The surface that the binder covered on this putative zinc ribbon domain-containing protein was a methionine-rich patch of helices and loops, bordered by polar and charged side chains. All structures and outcomes described here were predicted computationally, and none was tested by experiment.

Target sequence: MDQTTKQMCESCGMPTDDKTSSKFDTRYCIYCQDQNTRVLKSKKEVREGSIQAAMRLMNKSRKEAEKMADEMMSKLPRWQTQKRIS

Starting nanobody (VHH) sequence: QWQLVESGGGLVQAGGSLRLSCTASGFKLKSYVTGWYRQTAGNEREWVAFINSGLFIYYADSVKGRFTISRDNAKNTVYLQMNSLKPEDTAVYYCATYYPKGGTWEAYWGQGTPVTVSS

Backbone model:
């Protein structure tokens, strides 16, 4: 079993390495956490980016891309932490 | 320095199988998003399959259940196993790796490998 690709952005699902992981929080990629301001993209912003990627990379219609983005994001830890009230 | 080389294409009878390979050099495929695309004469390039990690693998509806994408990190190679081939699958198949650049995604493309499925 290959474990070398299990590092991925917990916000957007993209693979990360030492160059694309955020220097502020290695759970996230440099595209989800701004490397100058430390600000994380909102859920709406990540969703829109995922929709645009699916449309561009996978030739999906917007409706299909929205469904795919919602399904993918539902599996990522960042979007599940909103269920943990502490 | 970066290179993607597709191989495994050819002529096959309908109902047959082929396995395409996409071998990278100059970078590690595991650190990027890789997919297969195909193009028929007079048409836009069509997405076929996408591998992000072992958890996020996607297929176009037209190939779901017949094609399988996989990755061998030791060989730095992505595969497309194509079963139950149909004449409609005839196309030039391209491997593409997407990488981040300047806040956007850019594609690095292979040269393509032609597949012909005869009836």
């Amino acid at each position: 079993m290959d474990q070398t690709t299990k590092q991925m952005c917990e916000s957007c699902g993209m693979p990360t390495d030492d160059k694309t992981s955020s220097k502020f929080d290695t759970r996230y990629c440099i595209y989800c956490q701004d490397q100058n301001t430390r600000v994380l993209k909102s859920k709406k912003e990540v969703r829109e980016g995922s929709i645009q990627a699916a449309m561009r990379l996978m030739n999906k219609s917007r409706k299909e891309a929205e469904k795919m983005a919602d399904e993918m994001m539902s599996k990522l830890p960042r979007w599940q932490t909103q269920k943990r009230i502490s | 320095q970066w290179q993607l080389v597709e191989s495994g294409g050819g002529l096959v009878q309908a109902g047959g199988s082929l396995r395409l390979s996409c071998t990278a050099s100059g970078f590690k495929l595991k650190s990027y998003v890789t997919g297969w695309y195909r193009q028929t004469a007079g048409n836009e390039r069509e997405w076929v399959a996408f591998i992000n990690s072992g958890l996020f693998i996607y297929y176009a509806d037209s190939v779901k259940g017949r094609f399988t994408i996989s990755r061998d990190n030791a060989k730095n190679t992505v595969y497309l196993q194509m079963n139950s081939l149909k004449p409609e699958d005839t196309a030039v198949y391209y491997c593409a790796t997407y990488y981040p650049k300047g806040g956007t995604w850019e594609a690095y493309w292979g040269q393509g490998t032609p597949v012909t499925v005869s009836s």

Residues were numbered sequentially along each chain, without an antibody scheme. In the starting design, which served as the first running best, all three CDR loops touched the target. The binder's framework also took part, with Tyr37 hydrogen-bonding to the backbone of target Leu57 and the backbone of Trp47 to target Asn59.

The first step combined F56W in CDR2 with E106R in CDR3. Binder Phe56 had rested against target Met8, Met72, Lys75 and Leu76, while Glu106 had grazed target Arg56. The variant was predicted to bind the target far worse. It could not be placed with confidence, so no contacts were available to show which substitution was responsible.

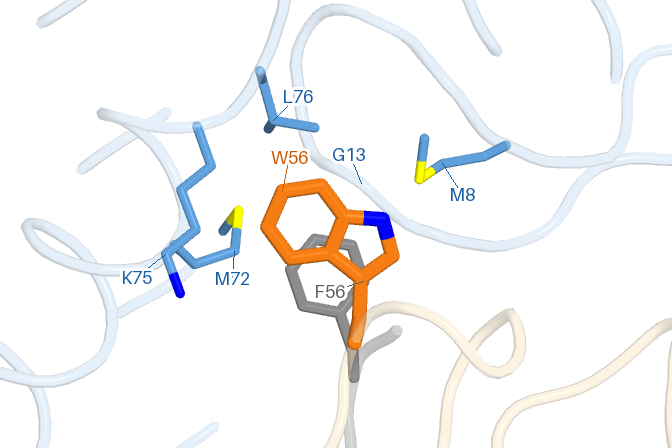
F56W beside target Met8, Gly13, Met72, Lys75 and Leu76, with the old side chain gray, the new one orange and target residues blue. Here and below, any dashes link polar atoms that lie close in one sampled model; the description keeps to bonds found in a majority of the models.

Step two paired Y32G, at a CDR1 residue that had brushed target Pro15, with F56V at the same CDR2 phenylalanine. Predicted affinity worsened sharply, and again no reliable pose emerged. Valine may have been too short to span the ring's contacts, although glycine could also have loosened CDR1.

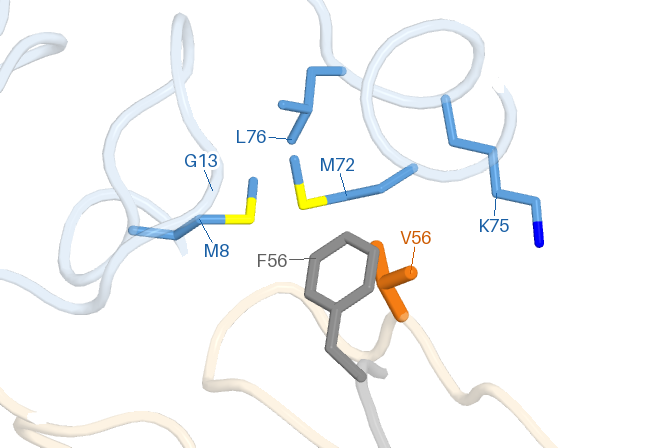
F56V with target Met8, Gly13, Met72, Lys75 and Leu76.

Step three made N52I in CDR2, where asparagine had hydrogen-bonded to the backbone of target Gly13 and lain against Pro15. The substitution strengthened predicted binding and was carried forward. Ile52 kept the Pro15 contact, while the pose shifted and the backbone of binder Trp105 lost its hydrogen bond to target Arg56. A nonpolar side chain probably suited this greasy surface well enough to outweigh the lost bonds.

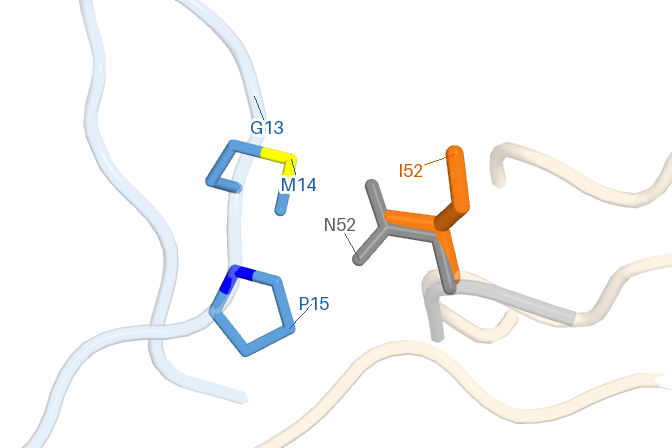
N52I with target Gly13, Met14 and Pro15.

Step four introduced F50Y and L55N in CDR2. Phe50 had packed against target Leu57 and Met58, and Leu55 had only just reached target Met8. Of the two designs, the running best was the better predicted binder by a wide margin. Tyr50 retained only Met58, Asn55 had no stable partner, and binder Tyr58 lost target Met58, although binder Thr104 gained a hydrogen bond to target Arg56. Reduced nonpolar packing was a plausible cause.

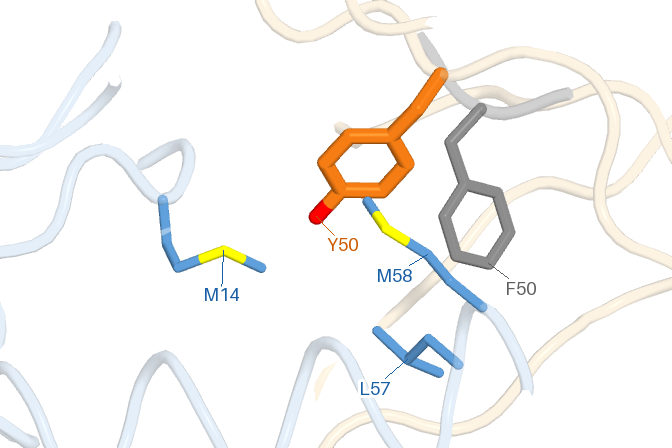
F50Y with target Met14, Leu57 and Met58.

Step five made Y59V, at a CDR2 residue in marginal contact with target Lys60. The variant was predicted to bind about as well and was not kept. Val59 made no lasting contact with the target, suggesting that this position contributed little to the interface.

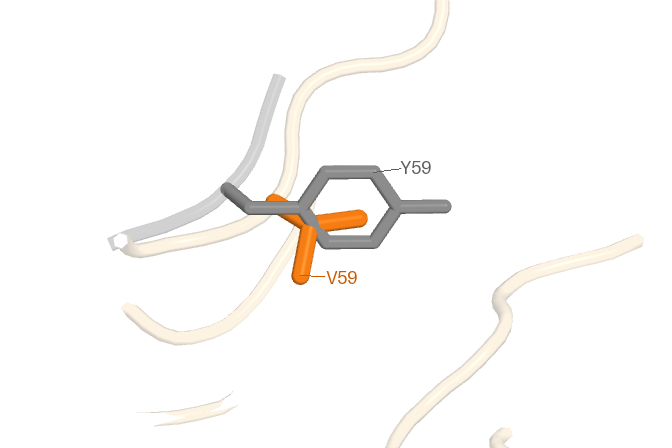
Y59V, with no target residue near enough to be drawn.

Step six combined F50W and Y58F in CDR2. Phe50 had touched target Leu57 and Met58, and Tyr58 target Met58 and Met68. Computed affinity fell steeply. Both new rings preserved those contacts and Phe58 added target Met72, so the contacts did not explain the result. Crowding by tryptophan and loss of the tyrosine hydroxyl were both possible causes.

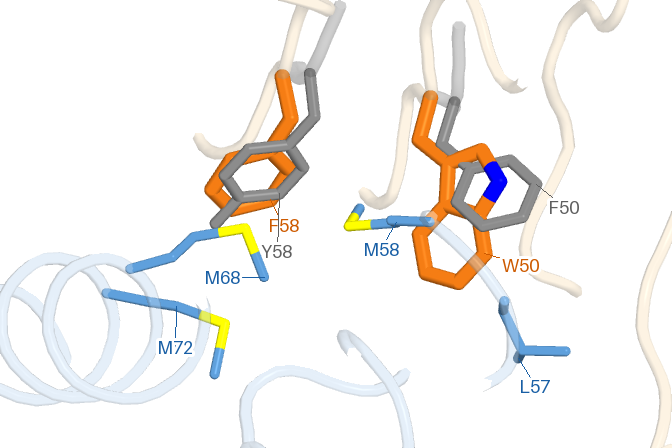
Y58F and F50W with target Leu57, Met58, Met68 and Met72.

Step seven changed binder Tyr58 alone, replacing the ring that lay on target Met58 and Met68 through Y58I. This weakened predicted binding. Ile58 met target Met68 and Met72 but left Met58, while binder Trp105 regained its backbone hydrogen bond to target Arg56. A branched side chain probably covered the methionines less well than a flat ring, which interacts favorably with their sulfur atoms.

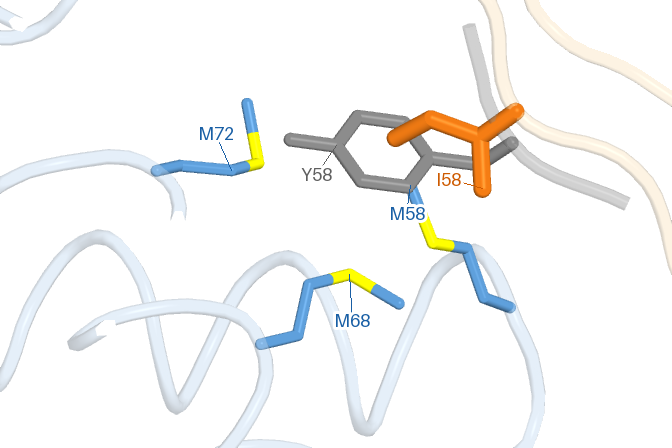
Y58I with target Met58, Met68 and Met72.

Step eight joined F56W to Y58L, altering the rings that faced target Met8, Met72, Lys75 and Leu76 and target Met58 and Met68, respectively. The running best was expected to be the better binder of the two. Trp56 reached target Gly13 but gave up Met8 and Lys75, and Leu58 kept only Met58. Either substitution could have impaired the fit, although tryptophan at position 56 did allow a pose in this background.

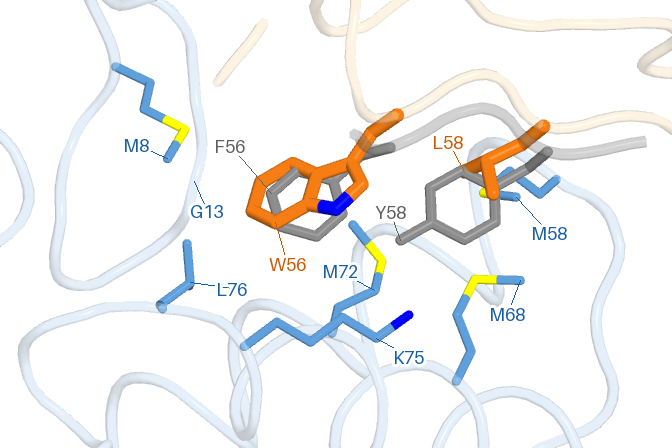
F56W and Y58L with target Met8, Gly13, Met58, Met68, Met72, Lys75 and Leu76.

Step nine made Y58V at the same tyrosine over target Met58 and Met68. The variant was predicted to bind worse. Val58 still touched both methionines, binder Ile52 moved from target Pro15 to Met72, and the Trp105 backbone bond returned. As with isoleucine, the smaller side chain probably offered less packing surface than tyrosine.

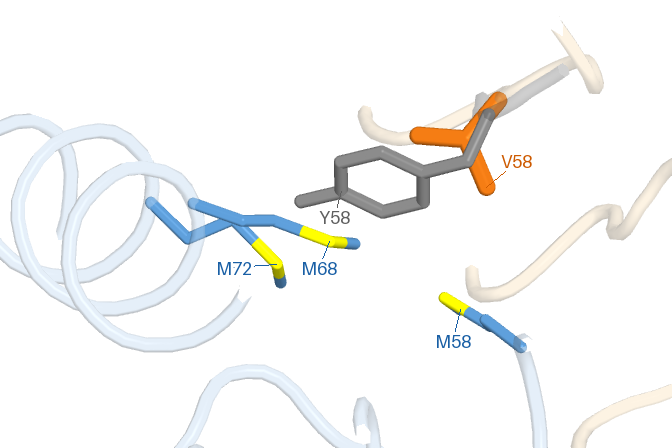
Y58V with target Met58, Met68 and Met72.

Step ten made F50S, removing the CDR2 ring that had sat against target Leu57 and Met58. Predicted affinity improved, and F50S joined N52I in the running best. Ser50 itself only skimmed Met58, but binder Val33, Ile52 and Pro100 gained contacts with target Leu57, Met58 and Met14, respectively, as Ile52 left Pro15. A small residue apparently let its neighbors settle closer, consistent with the poor results of variants carrying tyrosine or tryptophan here. Binder Asp61 also ceased to lie near the like-charged target Glu64, but that had happened in steps eight and nine without a net gain.

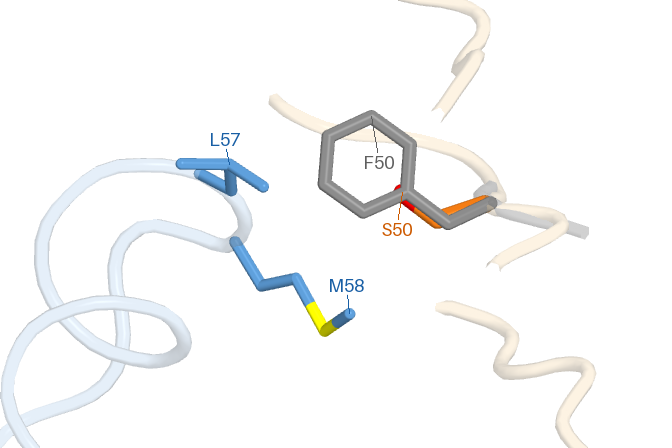
F50S with target Leu57 and Met58.

Step eleven combined V33L in CDR1 with I52Y in CDR2. Val33 had contacted target Met14 and Leu57, and Ile52 target Met58. The pair greatly weakened modelled binding. Both new residues kept the same partners, leaving the loss unexplained by contacts, though the added bulk may have strained a close fit.

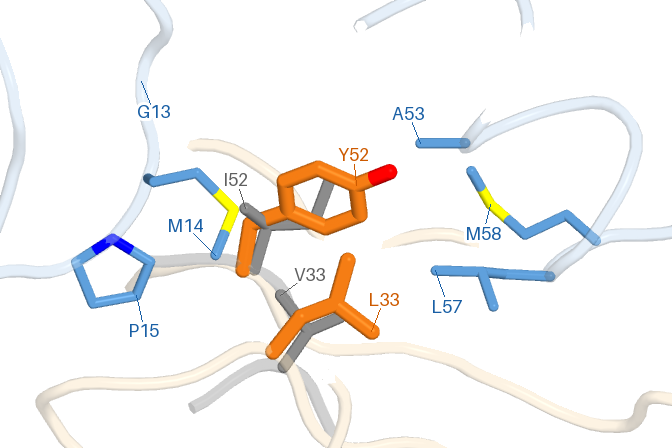
V33L and I52Y with target Gly13, Met14, Pro15, Ala53, Leu57 and Met58.

Step twelve paired V33Y with W105F in CDR3. Both original residues had touched target Met14 and Leu57, and Trp105 had also covered target Ala53 and Arg56. Between the variant and the running best, the prediction favored the running best. Tyr33 hydrogen-bonded to the backbone of target Leu57 and lay against Leu57 and Met58, while Phe105 held only Ala53 and Leu57. Neither now reached Met14, and the lost packing may have outweighed the new bond.

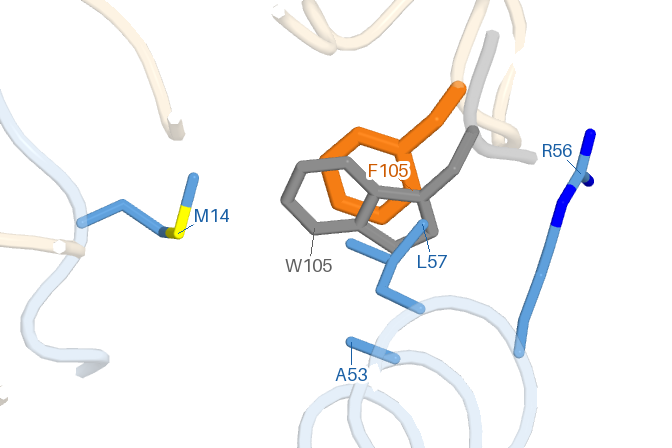
W105F with target Met14, Ala53, Arg56 and Leu57.

Step thirteen introduced I52V and F56H. Ile52 had leaned on target Met58, and Phe56 on target Met8, Met72, Lys75 and Leu76. The variant was predicted to bind far worse, and its placement on the target was uncertain. The smaller, more polar histidine may have been ill suited to that largely nonpolar site, but its effect could not be separated from that of Val52.

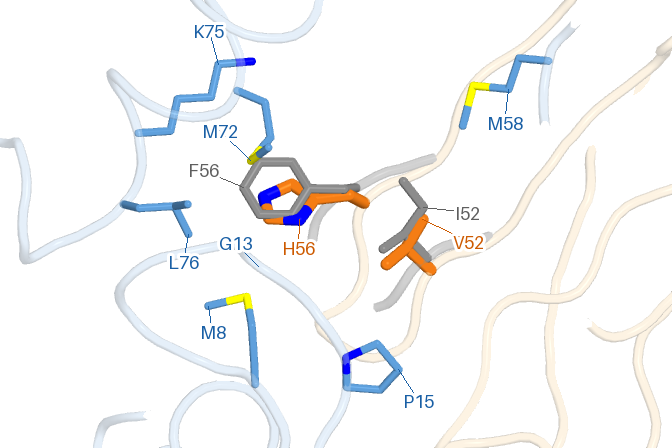
F56H and I52V laid onto the earlier design's pose, with target Met8, Met58, Met72, Lys75 and Leu76 among the residues drawn.

Step fourteen combined Y58K with P100N in CDR3. Tyr58 had covered target Met58 and Met68, and Pro100 target Met14 and Tyr31. Computed affinity dropped substantially. In a shifted pose, Asn100 touched target Cys12 and Gly49 and hydrogen-bonded to target Ser50 and the Val46 backbone. Lys58 lay against target Met58 and Lys60, and binder Ser31 lost its hydrogen bond to target Asp17. Repulsion between the lysines and loss of the ring may have cost more than the new bonds returned.

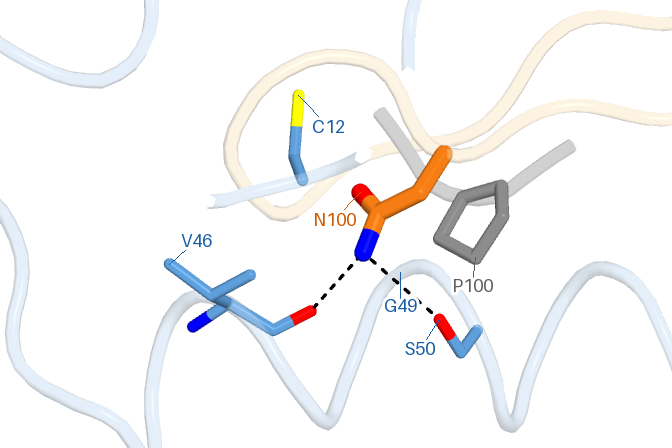
P100N with target Cys12, Val46, Gly49 and Ser50, the old binder laid onto the new pose.

Step fifteen made I52T and F56V, at the residues that had faced target Met58 and the site around target Met8 and Met72, respectively. Together they severely weakened predicted binding, and no dependable pose was found. Every variant lacking Phe56 had fared poorly, which pointed to a need for that ring, although each had carried a second substitution.

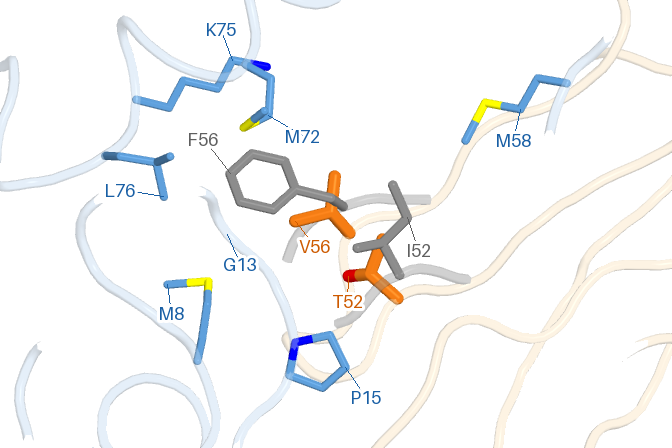
F56V and I52T laid onto the earlier design's pose, with target Met8, Met58, Met72, Lys75 and Leu76 among the residues drawn.

Step sixteen paired K30R in CDR1 with P100R in CDR3. Lys30 had lightly touched target Gln7 and Pro15, and Pro100 had rested on target Met14 and Tyr31. The better predicted binder of the two was the variant, which became the running best. Arg30 packed against target Thr5, Arg100 retained target Tyr31, and binder Val33 gained target Pro15. The long arginine side chains may have supplied enough packing to offset the nearness of Arg100 to target Lys41, but neither substitution could be credited alone.

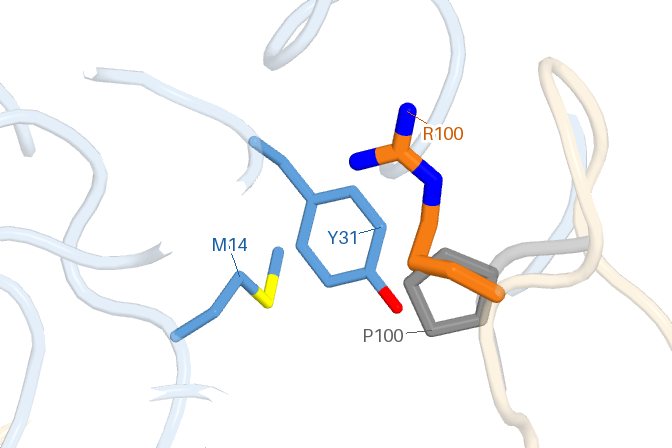
P100R with target Met14 and Tyr31.

The best design overall carried K30R, F50S, N52I and P100R. It had a confidently modelled interface and was predicted to bind far better than the starting design.

Final sequence: QWQLVESGGGLVQAGGSLRLSCTASGFKLRSYVTGWYRQTAGNEREWVASIISGLFIYYADSVKGRFTISRDNAKNTVYLQMNSLKPEDTAVYYCATYYRKGGTWEAYWGQGTPVTVSS

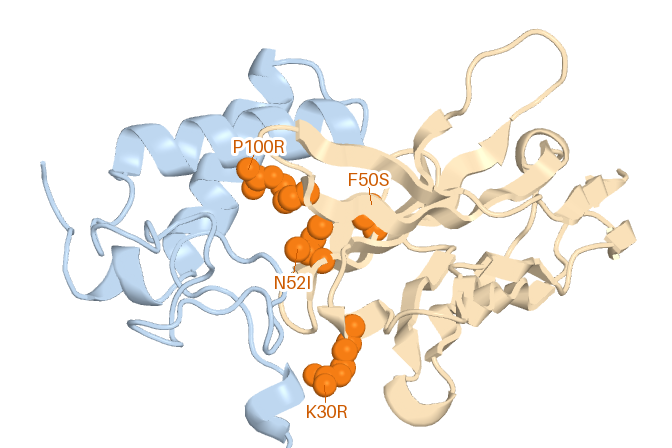
The whole final complex, with the target pale blue, the binder pale orange and the side chains that differ from the start as orange spheres.

Taken together, the predictions favored a closely fitted nonpolar face over the target's methionines and Leu57. Aromatic binder residues carried much of it: Phe56 against target Met8, Met72, Lys75 and Leu76, Tyr58 against target Met58 and Met68, and Trp105 against target Met14, Ala53, Arg56 and Leu57. Of these, only Tyr58 was supported by single substitutions. Binder Tyr37, Trp47 and Tyr98 engaged target Leu57 through Lys60, and Ser31 bonded to target Asp17, but none was varied. Among the rings, the favored binder side chains were a small serine at position 50, a nonpolar isoleucine at 52 and, less certainly, a compact valine at 33, with arginines at 30 and 100 favored as a pair. The predictions argued against aliphatic replacements at 58 and large rings at 50 and, on the evidence of paired substitutions, against added bulk at 33 and 52, a smaller ring at 105 or replacing Phe56.